# A nanobody against Vibrionaceae TusB

The starting design was a 117-residue nanobody that sat against TusB, a protein from Vibrionaceae, using its framework as well as its loops.

Target sequence: MLHIVKSLNKLDLALQYRLNGDDILLVESATYAGNPKYYRHALLKRVLDNVFLLEEDVIARGILNLISDHISLISFDDFVELTAKHAQSISW

Starting nanobody: QVQLQESGGGLVEAGGSLRLSCLGSGLTLSNYIVGWFRQAPGKEREFVASIYFRGGSTNYADSVKGRFTISRDNAKNTVYLQMSSLKPEDTAVYYCAGVNYDSPAVWGQGTQVTVSS

In silico complex, binder last:
Amino acid sequence: MLHIVKSLNKLDLALQYRLNGDDILLVESATYAGNPKYYRHALLKRVLDNVFLLEEDVIARGILNLISDHISLISFDDFVELTAKHAQSISW
Amino acid sequence: QVQLQESGGGLVEAGGSLRLSCLGSGLTLSNYIVGWFRQAPGKEREFVASIYFRGGSTNYADSVKGRFTISRDNAKNTVYLQMSSLKPEDTAVYYCAGVNYDSPAVWGQGTQVTVSS
Repeated sequence: MLHIVKSLNKLDLALQYRLNGDDILLVESATYAGNPKYYRHALLKRVLDNVFLLEEDVIARGILNLISDHISLISFDDFVELTAKHAQSISW
Repeated sequence: QVQLQESGGGLVEAGGSLRLSCLGSGLTLSNYIVGWFRQAPGKEREFVASIYFRGGSTNYADSVKGRFTISRDNAKNTVYLQMSSLKPEDTAVYYCAGVNYDSPAVWGQGTQVTVSS
């Protein structure tokens, strides 16, 4: 399943519902979770191989320089591929 | 019925130009990140260019930077790919695709571009 998380306050819930093999795409304001100074940033460490930030949103929000080097940024082509990889998606 | 429809493909000599169009039906294309992929026979589909929601930021594959320009006309519900300085290696079927946060990607059916030497 693909979890598209649009807001920071839904990240905890999305992580609770995540099963092995699920991917998480952080978009809109949820992209701030990629900043090491975000107080719940450590939640991402358990799922780093499956957590992605939409680069277009990171750039549009002007926070690219705040995002940890350890978190994968993906663009449109990978976003399209993520939606094809999973039979279902859910938005938070 | 939601769909994307590509047009503007054809045969062109090397060094020439074409403009591809991607028209949305049953959807508001400005609410999508929209882009182009291409696929030559026997090869994997590859990314060409994308444009952010409503307009704004663009992204390009290295192989087309400086030669191709993606744009959109939201009033016409259309995204364009202006291709210049075309090379034989640009020969492919070009596909338009759109994504948003709430649905799987939407695809067009493709338009053939053939660049002759």

All structures and outcomes here were computed rather than measured, each effect reflecting a model's assessment of the predicted interface. Numbering is sequential along each chain and follows no antibody scheme.

A target helix presented Phe76, Asp77, Phe79 and Val80 to the binder's Ile33, Ser50, Val99 and Ala105 and its framework residues Phe37, Phe47 and Trp107. Binder Tyr52, in CDR2, lay on another helix around target Asp57. From CDR3, Tyr101 and Asp102 reached toward target Lys6 and Ser91.

## The face against the Phe76 helix

Carrying G35L/S57R, the predicted complex appeared far less stable than the starting design. Binder Gly35 had grazed target Phe76, and binder Ser57 had made no lasting contact. The variant could not be placed reliably. Leucine may have crowded Phe76, but the arginine could also have been responsible.

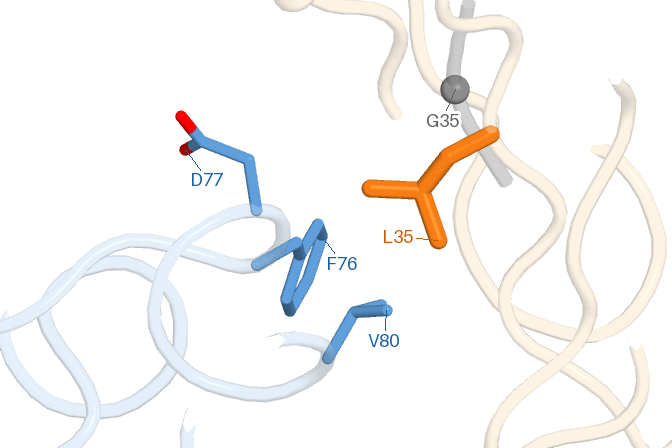
G35L is shown near target Phe76, Asp77 and Val80, with the old residue gray, the new one orange and the target blue. Only one of the repeated predictions is pictured each time, with dashes for its possible hydrogen bonds; some don't hold up in repeat predictions, and the text doesn't count them.

After A97L/A105V, the binder lost predicted affinity relative to the running best, still the starting design. In CDR3, Leu97 met target Ala84, while Val105 rested on target Thr83 without the former backbone hydrogen bond. The binder slid, taking its Phe37 and Phe47 off target Phe76, which suggests that the original fit could not absorb the combined bulk.

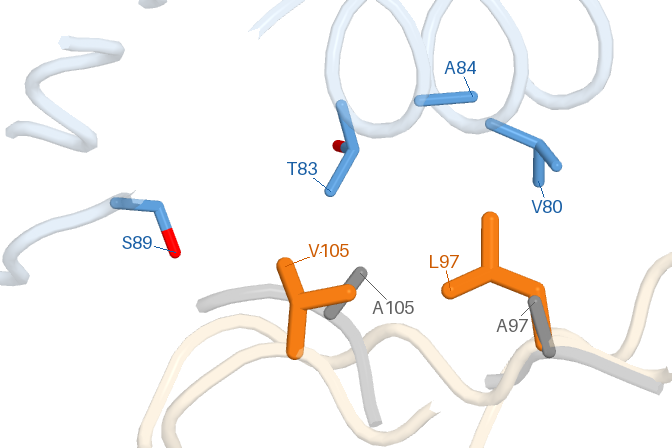
A97L/A105V is shown near target Val80, Thr83 and Ala84, with the old binder laid onto the new pose.

## The CDR2 and CDR3 loops

As for Y52N/N100V/P104A, modelled binding suffered. Binder Tyr52 had covered target Glu56, Asp57 and Ala60 and hydrogen-bonded to Asp57, whereas the shorter asparagine held no steady contact. The nanobody docked differently, with its Ala104 against target Leu19 and its Val100 unengaged. Losing the ring is a plausible cause, since the other two positions had only skimmed the target.

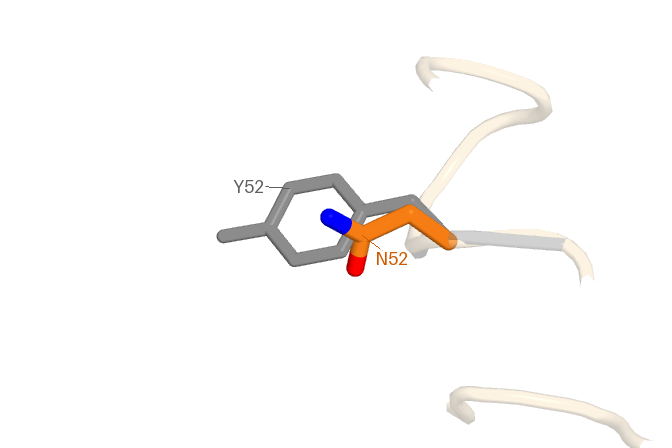
Y52N is shown with the old binder laid onto the new pose and no target residue close enough to draw.

With Y52R/A105Q in place, the binder was predicted to fall far short of the running best. Arginine might seem a good partner for the acidic target Glu56 and Asp57, yet no convincing complex emerged. The swaps had removed a flat ring there and put a long polar side chain where alanine fitted against target Val80; either could have mattered.

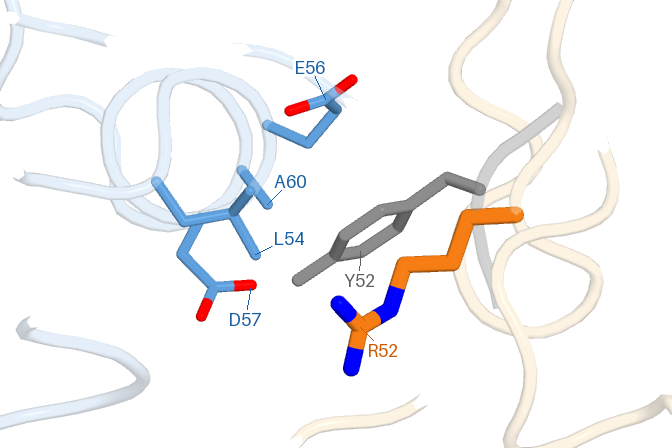
Y52R is laid onto the earlier pose beside target Leu54, Glu56, Asp57 and Ala60.

Given F53K/Y101L/D102Y, the model expected greatly diminished binding. Binder Phe53 had been peripheral, but binder Tyr101 had nestled among target Ile4, Lys6, Val27, Glu28 and Phe79 while hydrogen-bonding to Asp57. Its neighbour Asp102 had formed a salt bridge with target Lys6. Leucine cannot supply that hydrogen bond, nor tyrosine that charge, which may explain why the variant found no settled position.

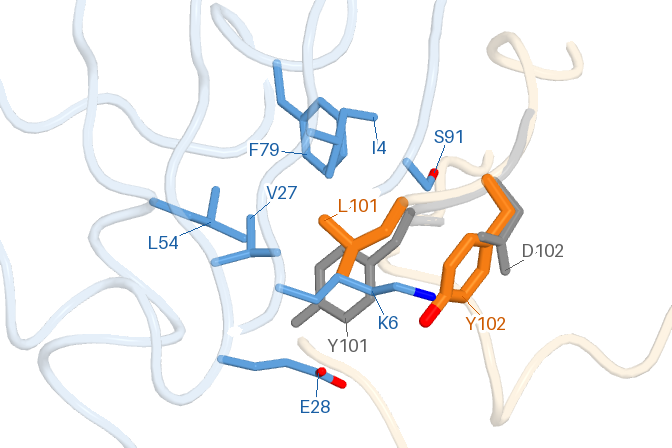
Y101L/D102Y is laid onto the earlier pose among target Ile4, Lys6, Phe79 and Ser91.

Carrying Y52S/Y101F/A105I, the modelled complex looked much less stable than the running best. Phenylalanine preserved the ring at binder position 101, but both tyrosine hydroxyls that had served target Asp57 were gone, and isoleucine added bulk beside target Val80. Without a dependable structure, these effects could not be untangled.

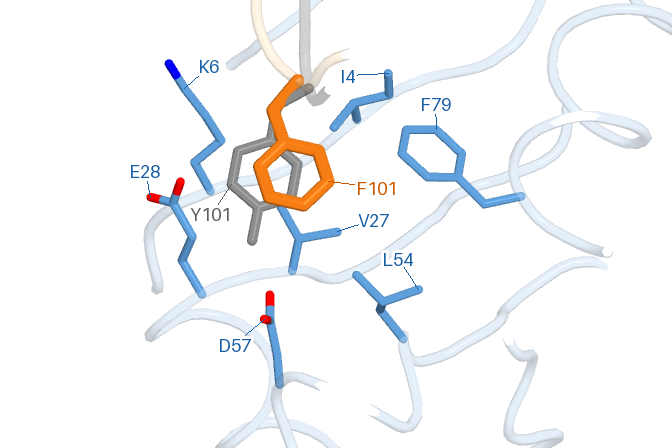
Y101F is shown among target Ile4, Val27, Asp57 and Phe79.

After Y52Q/Y101H, predicted affinity dropped steeply, and the binder's placement was uncertain. Both replacements can form hydrogen bonds, so polarity alone was apparently not enough. Reaching target Asp57 while covering the surrounding surface probably depended on the size of one or both tyrosines.

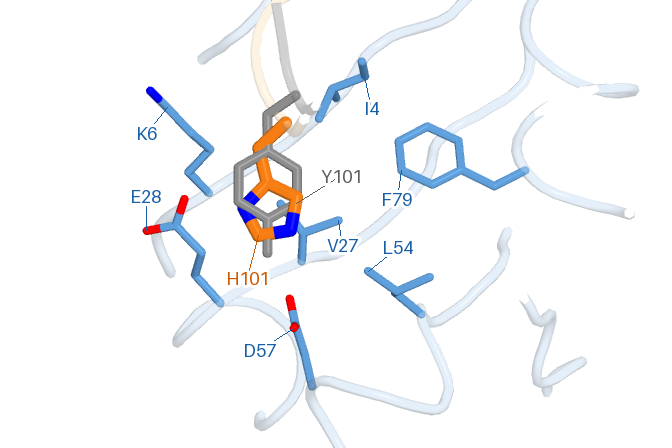
Y101H is shown among target Lys6, Glu28, Asp57 and Phe79.

In the case of N100K/P104N, computed binding weakened. Both binder positions remained at the fringe, brushing target Phe79 and Thr83 respectively. Between them, however, binder Asp102 lost its salt bridge to target Lys6 and its hydrogen bond to target Ser91. Removing proline may have loosened the loop, or the new lysine may have competed for the aspartate. The starting design remained the running best.

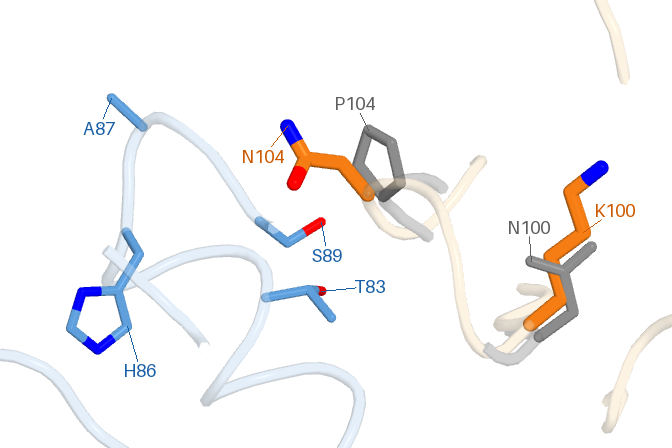
N100K/P104N is shown near target Thr83, His86, Ala87 and Ser89.

## Between target Glu56 and Phe76

With I33Y/S57M in place, the binder was predicted to outperform the running best. In CDR1, Tyr33 kept isoleucine's contact with target Phe76 and added packing and a hydrogen bond to target Glu56. Binder Met57 lay across target Glu56 and Ile59, a surface serine had left unused and one suited to a long, flexible, nonpolar side chain. Binder Asn59 also bonded to target Glu56, although binder Ala105 left target Val80. Either swap could have supplied the gain, and both were carried forward.

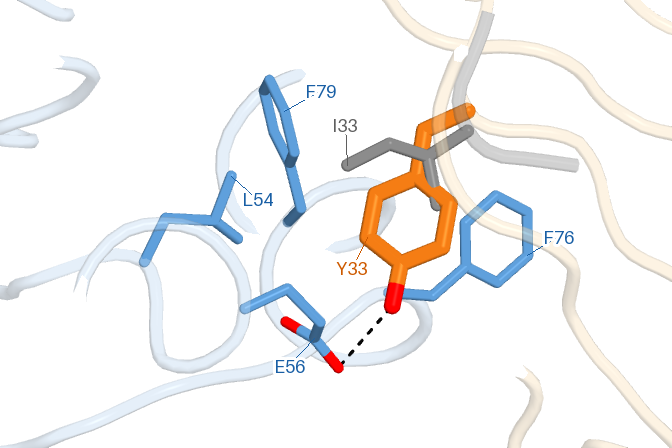
I33Y is shown beside target Leu54, Glu56, Phe76 and Phe79.

Given Y33T/A97I, the model expected weaker binding than for this new running best. Binder Thr33 still touched target Phe76, but neither it nor binder Asn59 bonded to target Glu56. Binder Ile97 gained contact with target Phe76 and Val80 as binder Val99 lost Val80, so the extra bulk seems partly to have traded one contact for another.

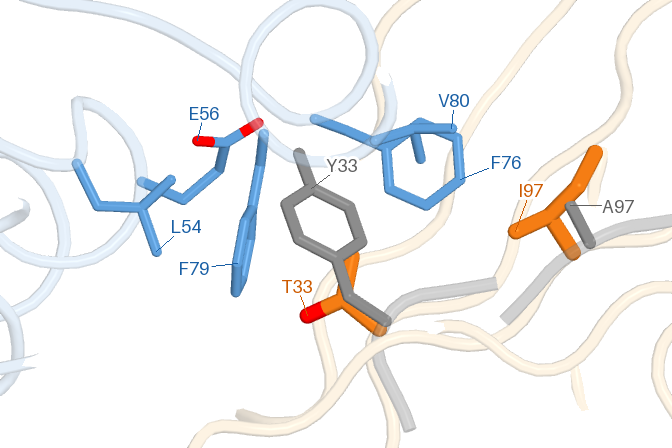
Y33T/A97I is shown near target Glu56, Phe76 and Val80.

Carrying M57K/V99M, the complex was predicted to be far less stable than the running best, and its geometry could not be trusted. Binder Val99 had fitted compactly against target Phe76, Phe79 and Val80, where methionine may have been too long. Lysine, though potentially attracted to target Glu56, would also have brought a charge toward the nonpolar target Ile59.

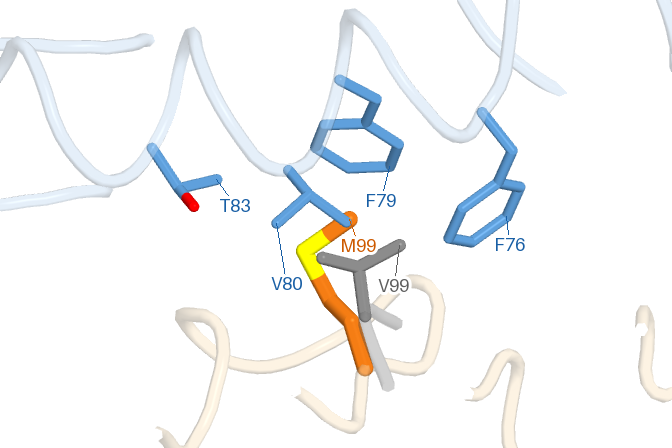
V99M is shown against target Phe76, Phe79, Val80 and Thr83.

After S50D/Y52Q, the binder showed a loss in predicted affinity. Its Gln52 kept the hydrogen bond to target Asp57, and its Arg54 gained a salt bridge to target Glu28. But binder Asp50, still against target Phe76, put a negative charge near target Glu56, which lost its bond to binder Tyr33 and its contact with binder Met57. Repulsion and the missing ring may have outweighed the new polar contacts.

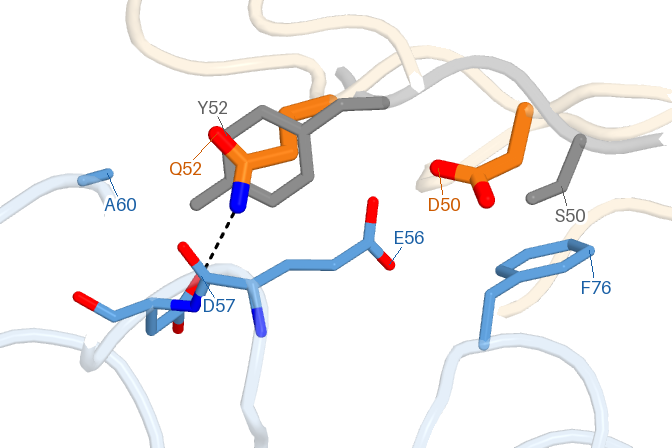
S50D/Y52Q is shown beside target Glu56, Asp57, Ala60 and Phe76.

As for Y33V/V34W, predicted binding suffered badly, with no well-defined docking. Valine could not reproduce the bond from binder Tyr33 to target Glu56. Binder Val34 had hardly met the target, and this position usually faces the nanobody's core, so tryptophan may have distorted the base of CDR1.

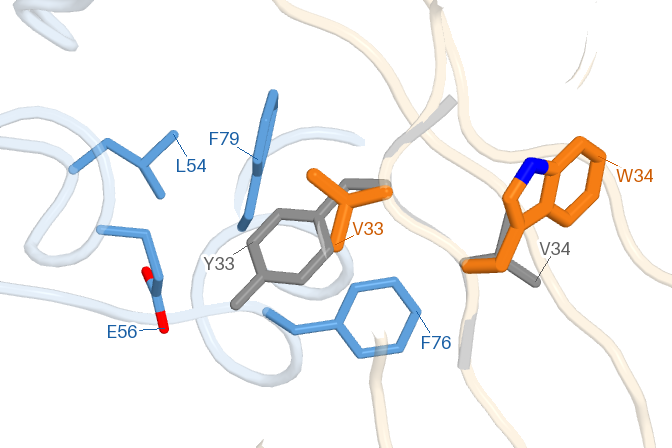
Y33V/V34W is laid onto the earlier pose near target Glu56, Phe76 and Phe79.

## Around target Lys6 and Ser91

With Y52P/Y101Q/D102N in place, the modelled binder greatly underperformed the running best and had no credible pose. The swaps removed both rings beside target Asp57 and the charge facing target Lys6, while proline may have strained CDR2. Any of these could have contributed.

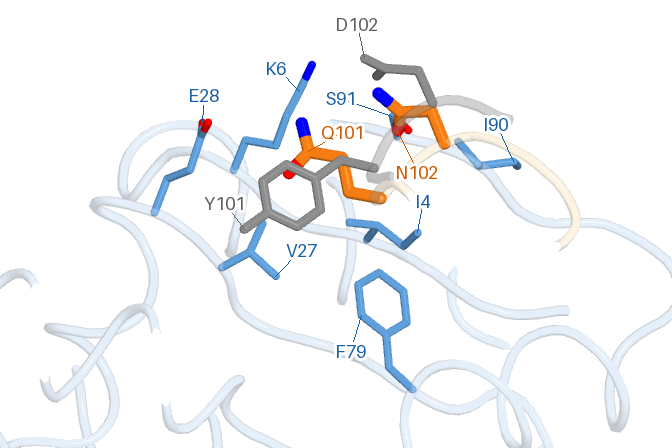
Y101Q/D102N is laid onto the earlier pose among target Ile4, Lys6, Phe79 and Ser91.

Given A97T/D102E, the model expected improved binding. Binder Thr97 settled against target Phe76 and Val80, where alanine had only brushed Phe76. Binder Glu102 preserved the salt bridge to target Lys6 and the hydrogen bond to target Ser91, perhaps reaching them more comfortably with its extra methylene. The contributions were not separated, and both swaps joined the running best.

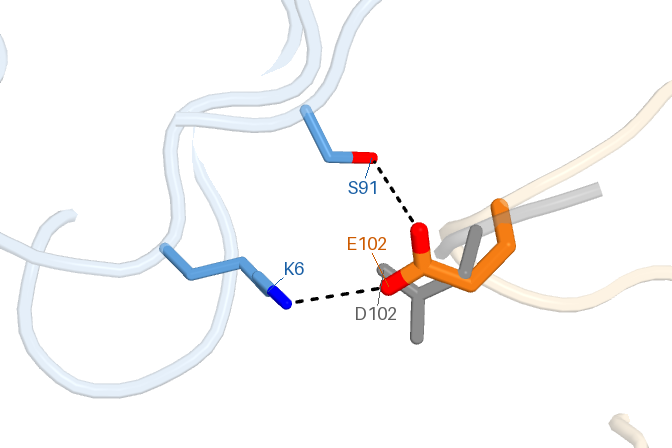
D102E is shown with target Lys6 and Ser91.

## The CDR3 edge and the central patch

Carrying Y52K/S103Y, the computed complex appeared far less stable than the running best, and no reliable arrangement was found. As with arginine, a positive charge at binder position 52 brought no evident benefit despite the nearby target acids. The large ring replacing binder Ser103, which had just skirted target Thr83, may also have interfered.

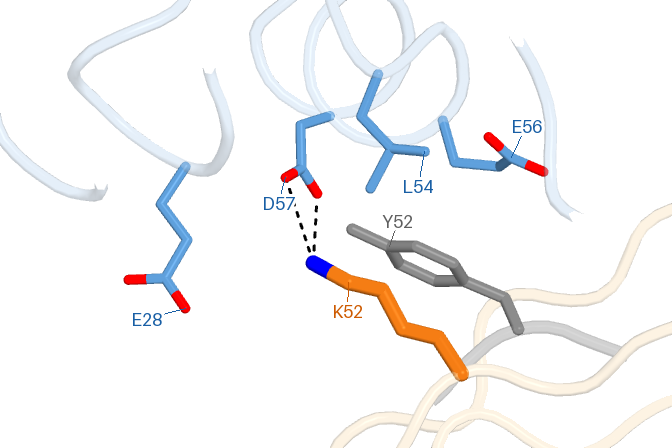
Y52K is shown near target Glu28, Leu54, Glu56 and Asp57.

After Y33I/T97A/S103G, the binder gained predicted affinity and became the running best. Two swaps restored starting residues: Ile33 gave up tyrosine's hydrogen bonds to target Glu56 and Ser75, and Ala97 gave up threonine's packing. Binder Tyr52 regained target Ala60, but binder Asn59 and Tyr101 lost contacts with target Glu56 and Leu54 respectively. Binder Gly103 merely grazed target Thr83 and Ser89. The contacts do not explain the gain, although glycine might have let CDR3 turn with less strain.

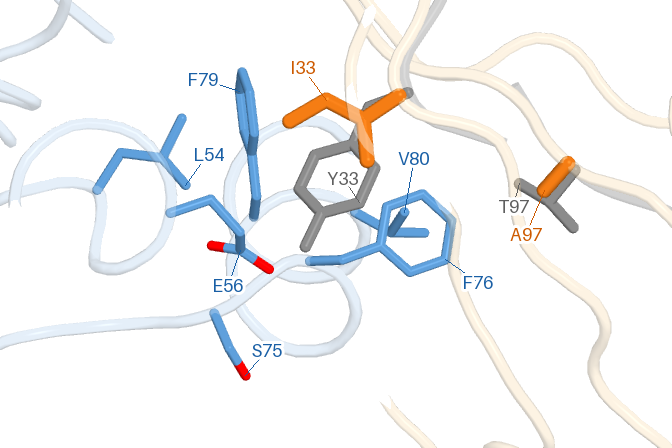
Y33I/T97A is shown near target Glu56, Ser75, Phe76 and Val80.

In the case of I33V/S50I, modelled binding deteriorated sharply, leaving the docking unresolved. Both binder positions had touched target Phe76. Shrinking one and enlarging the other may have spoiled the fit around that ring, even though both replacements were hydrophobic.

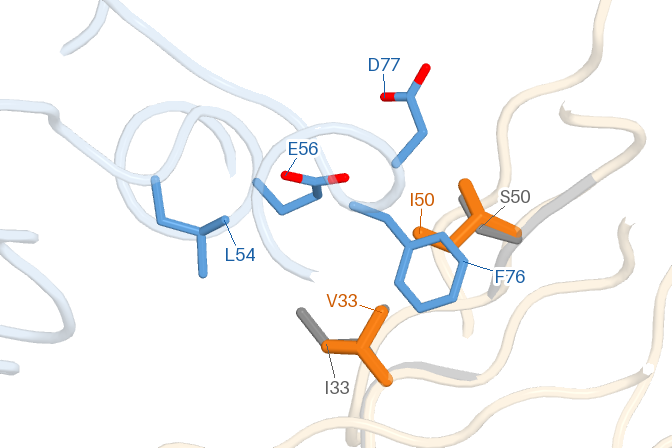
I33V/S50I is laid onto the earlier pose near target Glu56, Phe76 and Asp77.

## The interface as a whole

The best design overall came from the Y33I/T97A/S103G variant and differed from the start only by S57M/D102E/S103G. Its interface was confidently modelled, and its predicted binding was far better than that of the starting design.

Final nanobody: QVQLQESGGGLVEAGGSLRLSCLGSGLTLSNYIVGWFRQAPGKEREFVASIYFRGGMTNYADSVKGRFTISRDNAKNTVYLQMSSLKPEDTAVYYCAGVNYEGPAVWGQGTQVTVSS

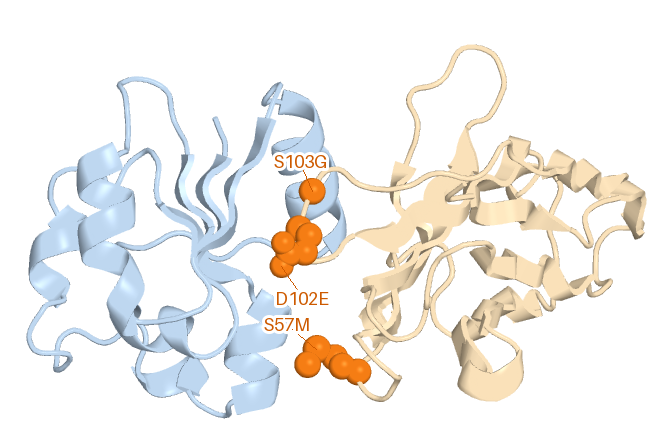
The final complex is shown with the target pale blue, the binder pale orange and the S57M/D102E/S103G changes as orange spheres.

Because swaps always came in groups, preferences at single positions remain inferences. The predictions favored a close, largely hydrophobic fit around target Phe76, Phe79 and Val80, built from binder Ile33, Phe37, Phe47, Val99 and Trp107, with small residues at 35, 50, 97 and 105. Tyrosine at 33 and threonine at 97 were also accommodated.

Beyond that patch, they favored tyrosines at binder positions 52 and 101, each combining ring packing with a hydrogen bond to target Asp57; every variant replacing either fared worse. They also favored an acid at binder 102 for target Lys6 and Ser91, methionine at binder 57 to cover target Ile59, and glycine beside the retained Pro104 in CDR3. The changes to avoid, on these predictions, were substantial added bulk against the Phe76 helix, an acid at binder 50 beside target Glu56, and trading binder Tyr52 for a positive charge simply because the target surface there is acidic.